A helix-borne tyrosine, with hydrophobic side chains on one side and glutamates on the other, marked the binding site on the target, a DUF2237 domain-containing protein from Acinetobacter. The binder was an antibody Fv, numbered here sequentially along each chain. All structures were computed, and each verdict reflects a prediction about the interface, not a measured affinity.

Target sequence: MSIHPDPAINRLNVLGEPLSSCCFDPITGYFRNGFCHTATTDLGQHTVCAQMTSEFLSFSQKTGNDLITPLPEVGFPGLKPGDFWCICVTRWVEAYQEGFAPPVKVQACHQAMLSYVPLDVIMEYAV

Starting Fv, the initial lead: VH: EVQLQQSGAELVKPGASVKLSCKASGYNFTGYQTYWVKQRPGQGPEWIGEILNFLGIPKFNEKFKSKATLTVDKSSSTAYIQLSSLTSEDSAVYYCSSKRLRKRRSLYEEYWGQGTTLTVSS VL: DVVMTQTPKFLLVSAGDRVTITCKASQSVDDLVAWYQQKPGQSPKLLIYYASNRQTGVPDRFTGSGYGTDFTFTISAVQAEDLAVYFCQQFDPFSYTFGGGTKLEIK

The two are predicted to dock like this:
């Protein structure tokens, strides 16, 4: 954990509350600490705690974001429908545009997601 | 009342450009996507492209990538299509459609404009 | 691009008849097919999405089915107000293509 909080990057969720955990099994997050925390070094902005669906996983594989295939060399287990994972916000938006956006755990979505997606859209995908 | 009001008919010369508008009212425009469709008489519709209203990010049918430019003005709830280097092949009715897939496919909302007739004639 | 081949191009029927329209996709599009109605002088109206889901407000006589490449749209008992052109559309990601249309006329 070499990253310190950027003063412009808080640990609040999209509701303005303390960010909740996303998932510990499989352990997710840019920092692999179970939270969708972010930092200036997180170029992908892994701020969205999404619940995997078969539709989203298939769409992601077709669009060059393969979340299904395990990558043991980097500790990525491959995801199945029902798993929660901190995904890149731009990948969520891409899926939303084509009708394949997965539901999200709103309390575990980092406030930085609001720079990409209006809150009323996020709330329609709440689990 | 939901409404998509498209701009009036256009008569233009070959080589010109034209900008057509699609103004939304009666719903929250920013939560939707805007689609543009070309339809020539006696033919099926042809998808030109789409734009995500809240980010202004367009996607295009490859056939139209160099022909069309898509933009939105969120403050006026208006989407635009600009067509360049016009030829007689661009003569058609152009439709906008506003679409939102809500709540994991459980609700689907789709509204259409009335169409704008573009005639390209020398 | 996915080509949608729609048949027939024209139907002349009597009120109460059953109408069947088919679309064949050039490659699998799963269930990502919609059916539209376009009455003369009007914009298209969505009837069916995801191959079989009826849009809100669409009468029960309109149905759709299919998966993969073969899709069917049916009007179980045609009414006079159903005079229109009908289109299938596939919306598999990155490609949105329409069928050529079926003009339905009623004697």
């Amino acid at each position: 954990m070499s990253i310190h909080p950027d003063p412009a990057i808080n640990r609040l969720n999209v509701l303005g509350e303390p960010l909740s955990s996303c998932c510990f099994d499989p352990i997710t997050g840019y920092f692999r600490n179970g939270f969708c925390h972010t930092a200036t070094t997180d170029l992908g902005q892994h701020t969205v705690c999404a619940q995997m669906t078969s539709e989203f996983l298939s769409f992601s594989q077709k669009t060059g974001n393969d979340l299904i295939t395990p990558l043991p060399e980097v500790g990525f287990p491959g995801l199945k429908p029902g798993d929660f994972w901190c995904i890149c916000v731009t990948r969520w938006v891409e899926a939303y545009q084509e009708g394949f956006a997965p539901p999200v755990k709103v309390q575990a979505c980092h406030q930085a997601m609001l720079s990409y997606v209006p809150l009323d859209v996020i709330m329609e995908y709440a689990v | 009342e939901v409404q998509l009001q498209q701009s009036g008919a256009e008569l233009v010369k070959p080589g010109a450009s034209v900008k057509l508008s699609c103004k939304a009212s009666g719903y929250n425009f920013t939560g939707y996507q805007t689609y543009w469709v070309k339809q020539r008489p006696g033919q099926g519709p042809e998808w030109i492209g789409e734009i995500l209203n809240f980010l202004g990010i367009p996607k295009f049918n490859e056939k139209f990538k160099s022909k069309a430019t898509l933009t939105v003005d969120k403050s006026s709830s208006t989407a635009y299509i600009q067509l360049s280097s016009l030829t007689s092949e661009d003569s058609a009715v152009y439709y906008c459609s506003s679409k939102r897939l809500r709540k994991r496919r459980s609700l689907y909302e789709e509204y259409w404009g009335q169409g704008t007739t573009l005639t390209v004639s020398s | 691009d996915v080509v949608m081949t729609q048949t027939p191009k024209f139907l002349l029927v009597s009120a109460g008849d059953r109408v069947t329209i088919t679309c064949k996709a050039s490659q699998s599009v799963d269930d990502l097919v919609a059916w539209y109605q376009q009455k003369p002088g009007q914009s298209p109206k969505l009837l069916i999405y995801y191959a079989s889901n009826r849009q809100t407000g669409v009468p029960d006589r309109f149905t759709g089915s299919g998966y993969g490449t073969d899709f069917t749209f049916t009007i179980s008992a045609v009414q006079a107000e159903d005079l229109a052109v009908y289109f299938c559309q596939q919306f598999d990601p990155f490609s949105y293509t329409f069928g050529g249309g079926t003009k339905l006329e009623i004697k």

The first mutant was heavy-chain Leu52→Gln/Lys59→Gln/Arg100→Asn. Leu52 had packed against target Tyr96, while Lys59 formed a salt bridge with target Glu98, and Arg100 with target Asp120 and Glu124. The combination was predicted to be very harmful, and no reliable bound structure emerged. Neutral amides probably replaced neither the hydrophobic packing nor the charge pairing.

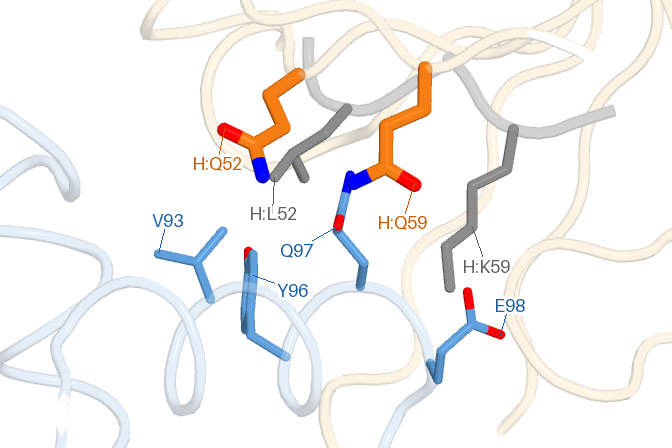
Heavy-chain Leu52→Gln/Lys59→Gln near target Tyr96 and Glu98, with old side chains gray, new ones orange and target residues blue. Throughout, dashed lines are the polar contacts of just the one model drawn; the text goes by what most predictions agree on, which may be fewer bonds.

Heavy-chain Leu52→Ile/Leu55→Ile altered the CDR-H2 leucines resting on target Tyr96 and Val93, respectively. This mutant came out behind in the prediction, its placement uncertain. Isoleucine is just as hydrophobic but branches nearer the backbone, so shape may have mattered.

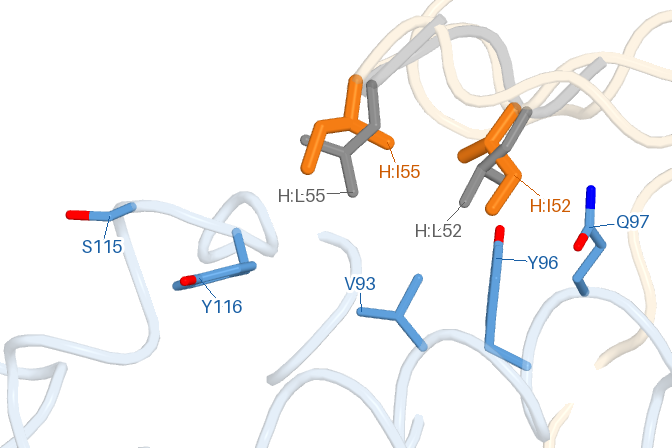
Heavy-chain Leu52→Ile/Leu55→Ile beside target Val93, Tyr96 and Tyr116.

Heavy-chain Asn28→Arg/Lys59→His changed a hydrogen-bond partner of target Asp120 and the lysine paired with target Glu98. The substitutions were expected to reduce affinity, and their contacts could not be assigned. Histidine, shorter and mostly uncharged, would plausibly pair less well with glutamate.

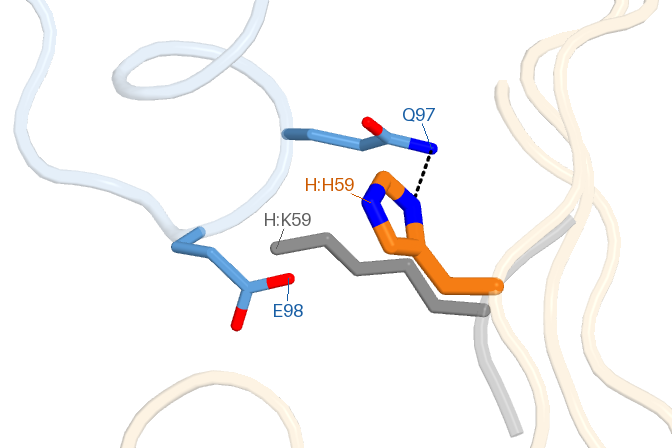
Heavy-chain Lys59→His near target Gln97 and Glu98.

Heavy-chain Lys59→His was next combined with light-chain Pro93→Val, replacing a proline that lay against target Phe59 and Phe100. The prediction put this mutant far behind the current lead, without settling on a binding mode. Besides weakening the charge pair, the changes may have loosened CDR-L3, since proline restrains the backbone.

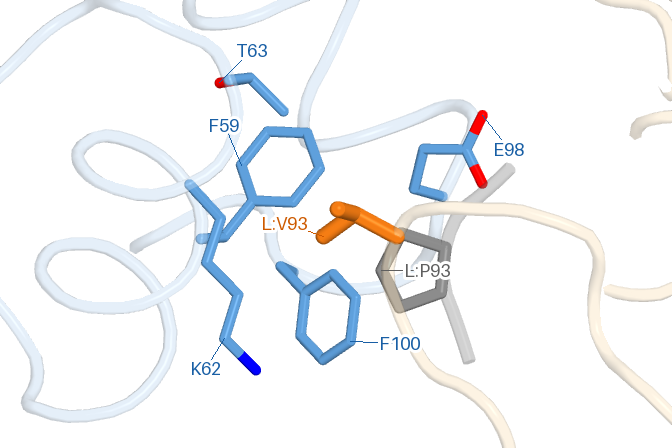
Light-chain Pro93→Val near target Phe59, Thr63 and Phe100.

Heavy-chain Asn28→Ile was paired with light-chain Tyr50→Phe. The asparagine had hydrogen-bonded to target Asp120, whereas the tyrosine only grazed target Gly99. A large reduction in affinity was expected, and the complex was poorly defined. Both substitutions removed polar groups, and isoleucine could offer the aspartate no side-chain hydrogen bond.

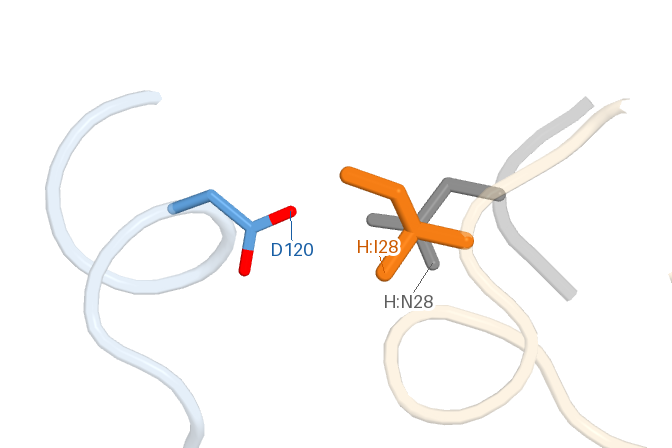
Heavy-chain Asn28→Ile opposite target Asp120.

Heavy-chain Asn28→Tyr/Leu52→Glu/Arg104→Asp involved the partners of target Asp120 and Tyr96, plus an arginine packed against target Pro103 and Tyr125. These substitutions were predicted to be severely harmful, leaving no trustworthy model. Adding negative charge opposite an already acidic surface was a likely cause.

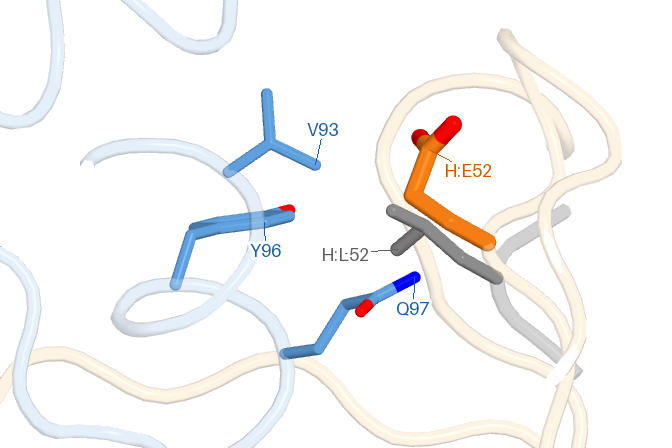
Heavy-chain Leu52→Glu near target Val93, Tyr96 and Gln97.

In heavy-chain Ile51→Val/Lys59→Phe, the original isoleucine had only brushed target Gln97, and the lysine had bridged to target Glu98. The mutant finished far behind in the prediction, with its orientation unresolved. Loss of the salt bridge seemed the likelier explanation, although Lys59 was never changed alone.

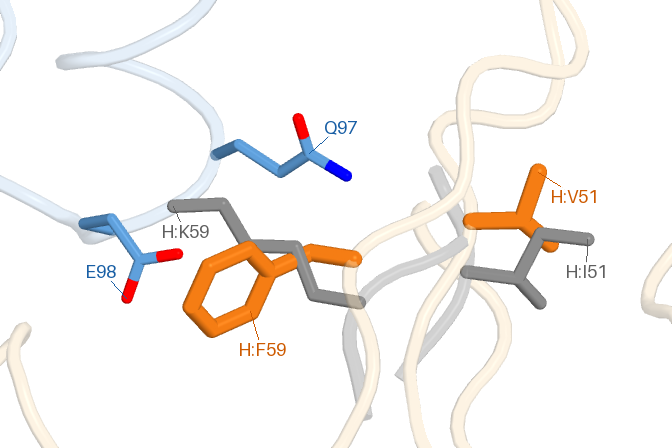
Heavy-chain Ile51→Val/Lys59→Phe near target Gln97 and Glu98.

Heavy-chain Leu52→Trp/Arg104→Tyr came with light-chain Pro93→Ser. The old residues had packed on target Tyr96, on Pro103 and Tyr125, and on Phe59 and Phe100, respectively. Affinity was expected to fall. With no dependable structure the cause remained open, but tryptophan may have crowded the leucine's space, or serine may have left CDR-L3 too flexible.

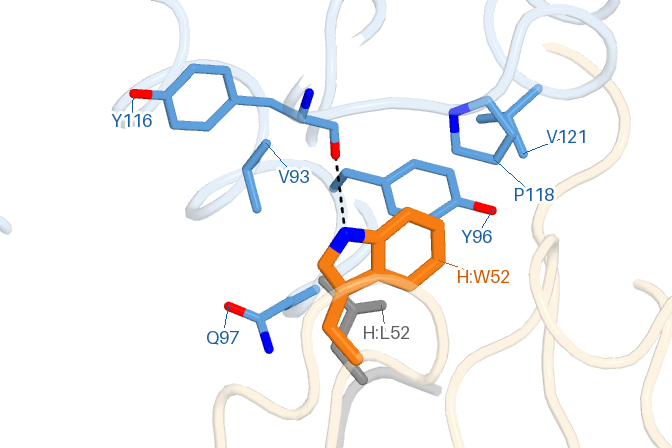
Heavy-chain Leu52→Trp among target Val93, Tyr96, Tyr116 and Val121.

Heavy-chain Gln33→Trp and light-chain Pro93→Ile followed. The glutamine had packed on target Gln97 and hydrogen-bonded to its backbone, and the proline had met the target's phenylalanine pair. The changes were predicted to be highly harmful, and the Fv found no convincing position. A bulky indole may have fitted poorly where an amide had reached the backbone.

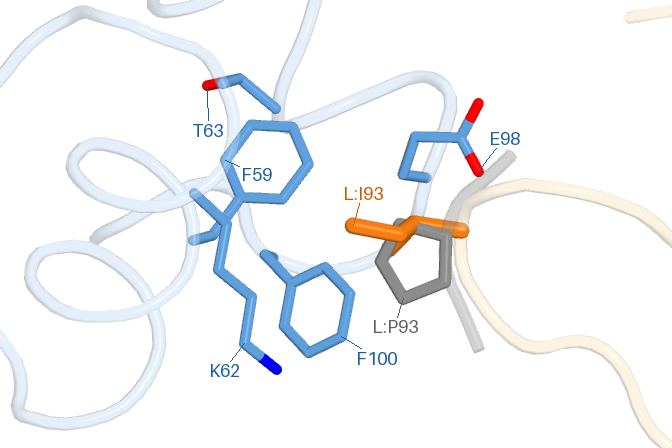
Light-chain Pro93→Ile near target Phe59, Glu98 and Phe100.

Light-chain Leu32→Ile/Pro93→Tyr altered residues that both touched target Phe100, the proline also meeting target Phe59. The current lead stayed ahead in the prediction, and the mutant's contacts were indeterminate. Every mutant lacking this proline had lost ground, which suggested that its compact, rigid ring suited the patch, though other substitutions were always present.

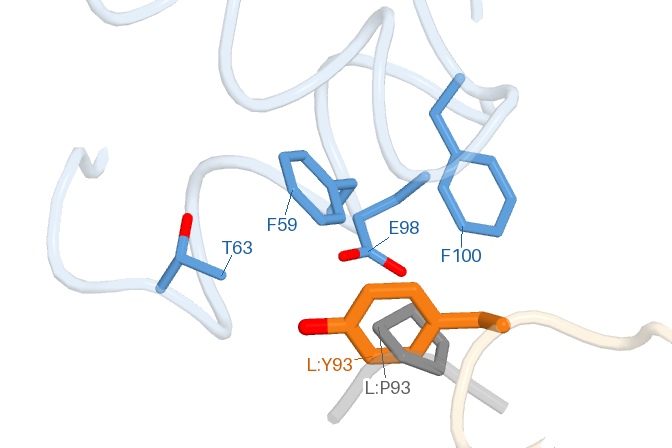
Light-chain Pro93→Tyr beside target Phe59 and Phe100.

Heavy-chain Tyr35→Leu/Arg102→Tyr/Lys103→Ile replaced an arginine that packed and formed a salt bridge with target Glu124, along with residues in marginal contact with target Gln97 (Tyr35) and Glu124 (Lys103). The set was expected to reduce affinity sharply and yielded no credible complex. Stripping positive charge from CDR-H3 probably weakened its attraction to the glutamate.

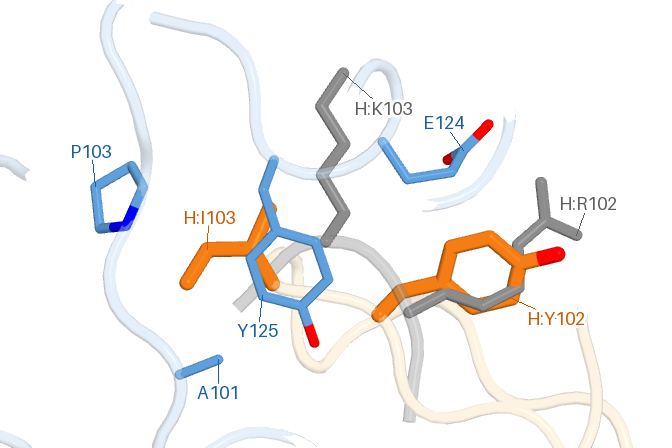
Heavy-chain Arg102→Tyr/Lys103→Ile near target Pro103, Glu124 and Tyr125.

The next mutant was heavy-chain Phe54→Ser/Leu101→Phe/Arg105→Asn. Phe54 had nestled among target Tyr96, Tyr116, Val117 and Pro118. Leu101 had packed on target Gly99 and hydrogen-bonded through its backbone to target Tyr125, while Arg105 skimmed target Glu55, Gly99 and Phe100. The prediction left it far behind, with no clear docking arrangement. Serine was presumably too small and polar to cover the hydrophobic patch.

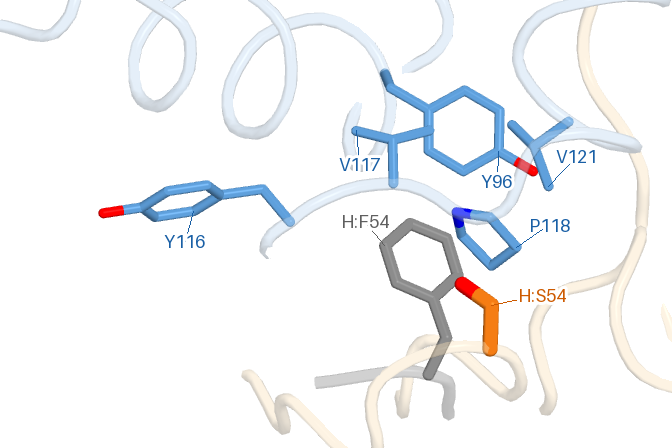
Heavy-chain Phe54→Ser facing target Tyr96, Tyr116, Val117 and Pro118.

Heavy-chain Gln33→Asn/Arg100→Lys changed the glutamine bonded to the backbone of target Gln97 and the arginine bridging target Asp120 and Glu124. The pair was predicted to be helpful, and this mutant became the current lead. Asn33 kept the backbone hydrogen bond, and Lys100 paired with Glu124 alone. Elsewhere in the heavy chain, Phe54 gained packing on target Val121, Leu101 shifted from target Gly99 to Glu98, and Arg104 left target Tyr125. Smaller side chains of similar chemistry may have let the loops settle better, but the contacts did not clearly explain the gain.

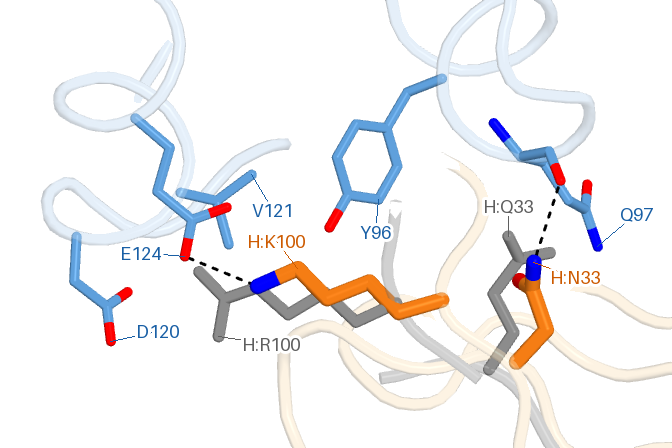
Heavy-chain Gln33→Asn/Arg100→Lys near target Gln97, Asp120 and Glu124.

On this background came heavy-chain Gly31→Thr/Arg104→Tyr. The glycine backbone had hydrogen-bonded to target Tyr96, and the arginine by now had no steady partner. The substitutions were expected to enhance affinity greatly, and both were carried forward. Thr31 preserved the hydrogen bond and added packing on target Val121 and Glu124, while Tyr104 lay against target Thr53 and Pro103. Heavy-chain Arg102 gained a hydrogen bond to the Glu124 backbone, although heavy-chain Leu101 lost its hold on target Glu98. Filling unused space probably helped, but neither substitution could be credited alone. Arg104→Tyr had also appeared in an earlier mutant that lost ground, showing how companions can obscure a substitution's effect.

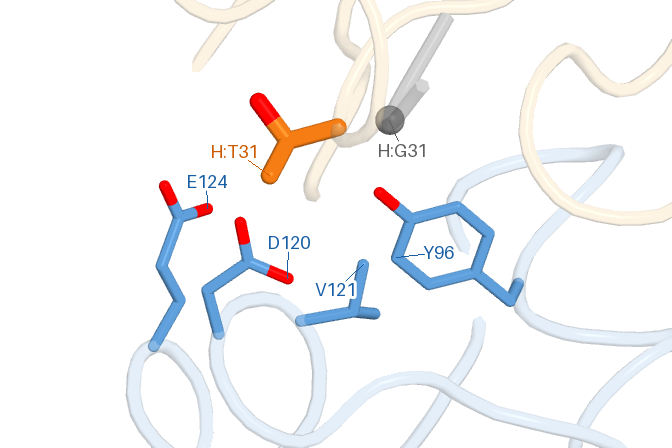
Heavy-chain Gly31→Thr near target Tyr96, Val121 and Glu124.

Heavy-chain Ile57→Arg was then joined to light-chain Asp92→Thr/Tyr96→Lys. The isoleucine backbone had hydrogen-bonded to target Gln97. The aspartate, originally paired with target Lys62, now scarcely reached it, and the tyrosine had hydrogen-bonded to target Glu98. This mutant came out ahead in the prediction and took over as the current lead. Arg57 packed on target Glu94, Thr92 lightly touched Glu98, and Lys96 formed a salt bridge with Glu98. Heavy-chain Leu101 regained its packing there, while heavy-chain Thr30, Thr31 and Lys103 lost packing on target Pro118, Glu124 and Glu55, respectively. A more positive surface facing the glutamates plausibly outweighed those losses.

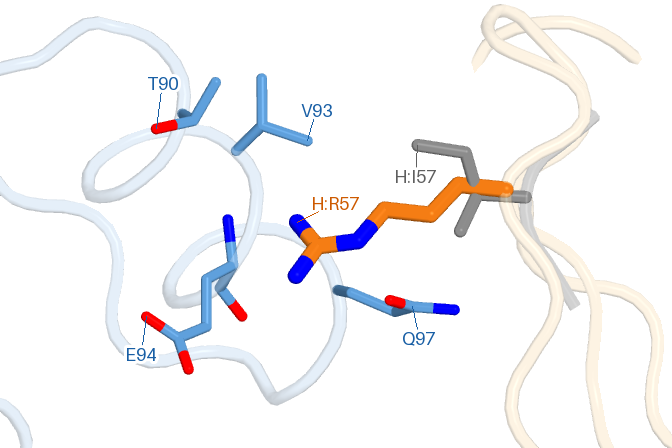
Heavy-chain Ile57→Arg near target Val93, Glu94 and Gln97.

This last mutant was the best overall, far ahead of the starting Fv in the prediction and with a confidently modelled interface. It carried heavy-chain Gly31→Thr/Gln33→Asn/Ile57→Arg/Arg100→Lys/Arg104→Tyr and light-chain Asp92→Thr/Tyr96→Lys.

Final Fv: VH: EVQLQQSGAELVKPGASVKLSCKASGYNFTTYNTYWVKQRPGQGPEWIGEILNFLGRPKFNEKFKSKATLTVDKSSSTAYIQLSSLTSEDSAVYYCSSKKLRKYRSLYEEYWGQGTTLTVSS VL: DVVMTQTPKFLLVSAGDRVTITCKASQSVDDLVAWYQQKPGQSPKLLIYYASNRQTGVPDRFTGSGYGTDFTFTISAVQAEDLAVYFCQQFTPFSKTFGGGTKLEIK

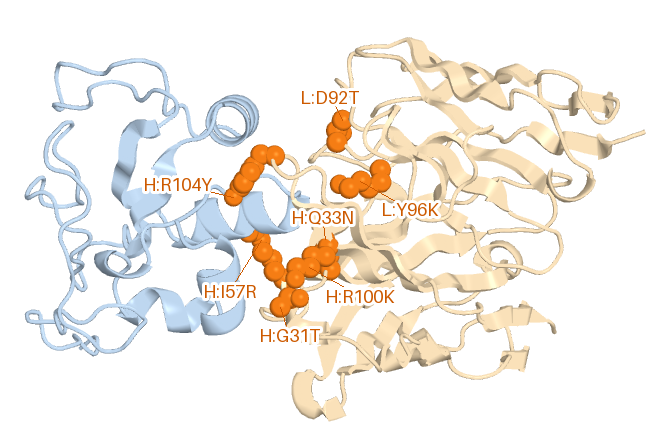
The whole final complex, with the target pale blue, the binder pale orange and side chains that differ from the start as orange spheres.

Although every substitution was tested in combination, the predictions favored a consistent pattern. Positive charge suited the target's acidic residues: lysines at heavy-chain 59 and light-chain 96 for Glu98, lysine and arginine at heavy-chain 100 and 102 near Glu124, and arginine at heavy-chain 57 beside Glu94. The hydrophobic surface around target Tyr96, Tyr116 and Val121 was best served by heavy-chain Leu52, Phe54, Leu55 and Thr31, target Pro103 by heavy-chain Tyr104, and target Phe59 and Phe100 by light-chain Pro93 and Leu32. Small amides at heavy-chain 28 and 33 supplied hydrogen bonds to target Asp120 and Gln97. The predictions disfavored mutants that removed positive charge opposite Glu98 or Glu124, added acidic residues, shrank heavy-chain Phe54, put tryptophan at heavy-chain 33, or replaced heavy-chain Asn28, heavy-chain Leu52 or light-chain Pro93.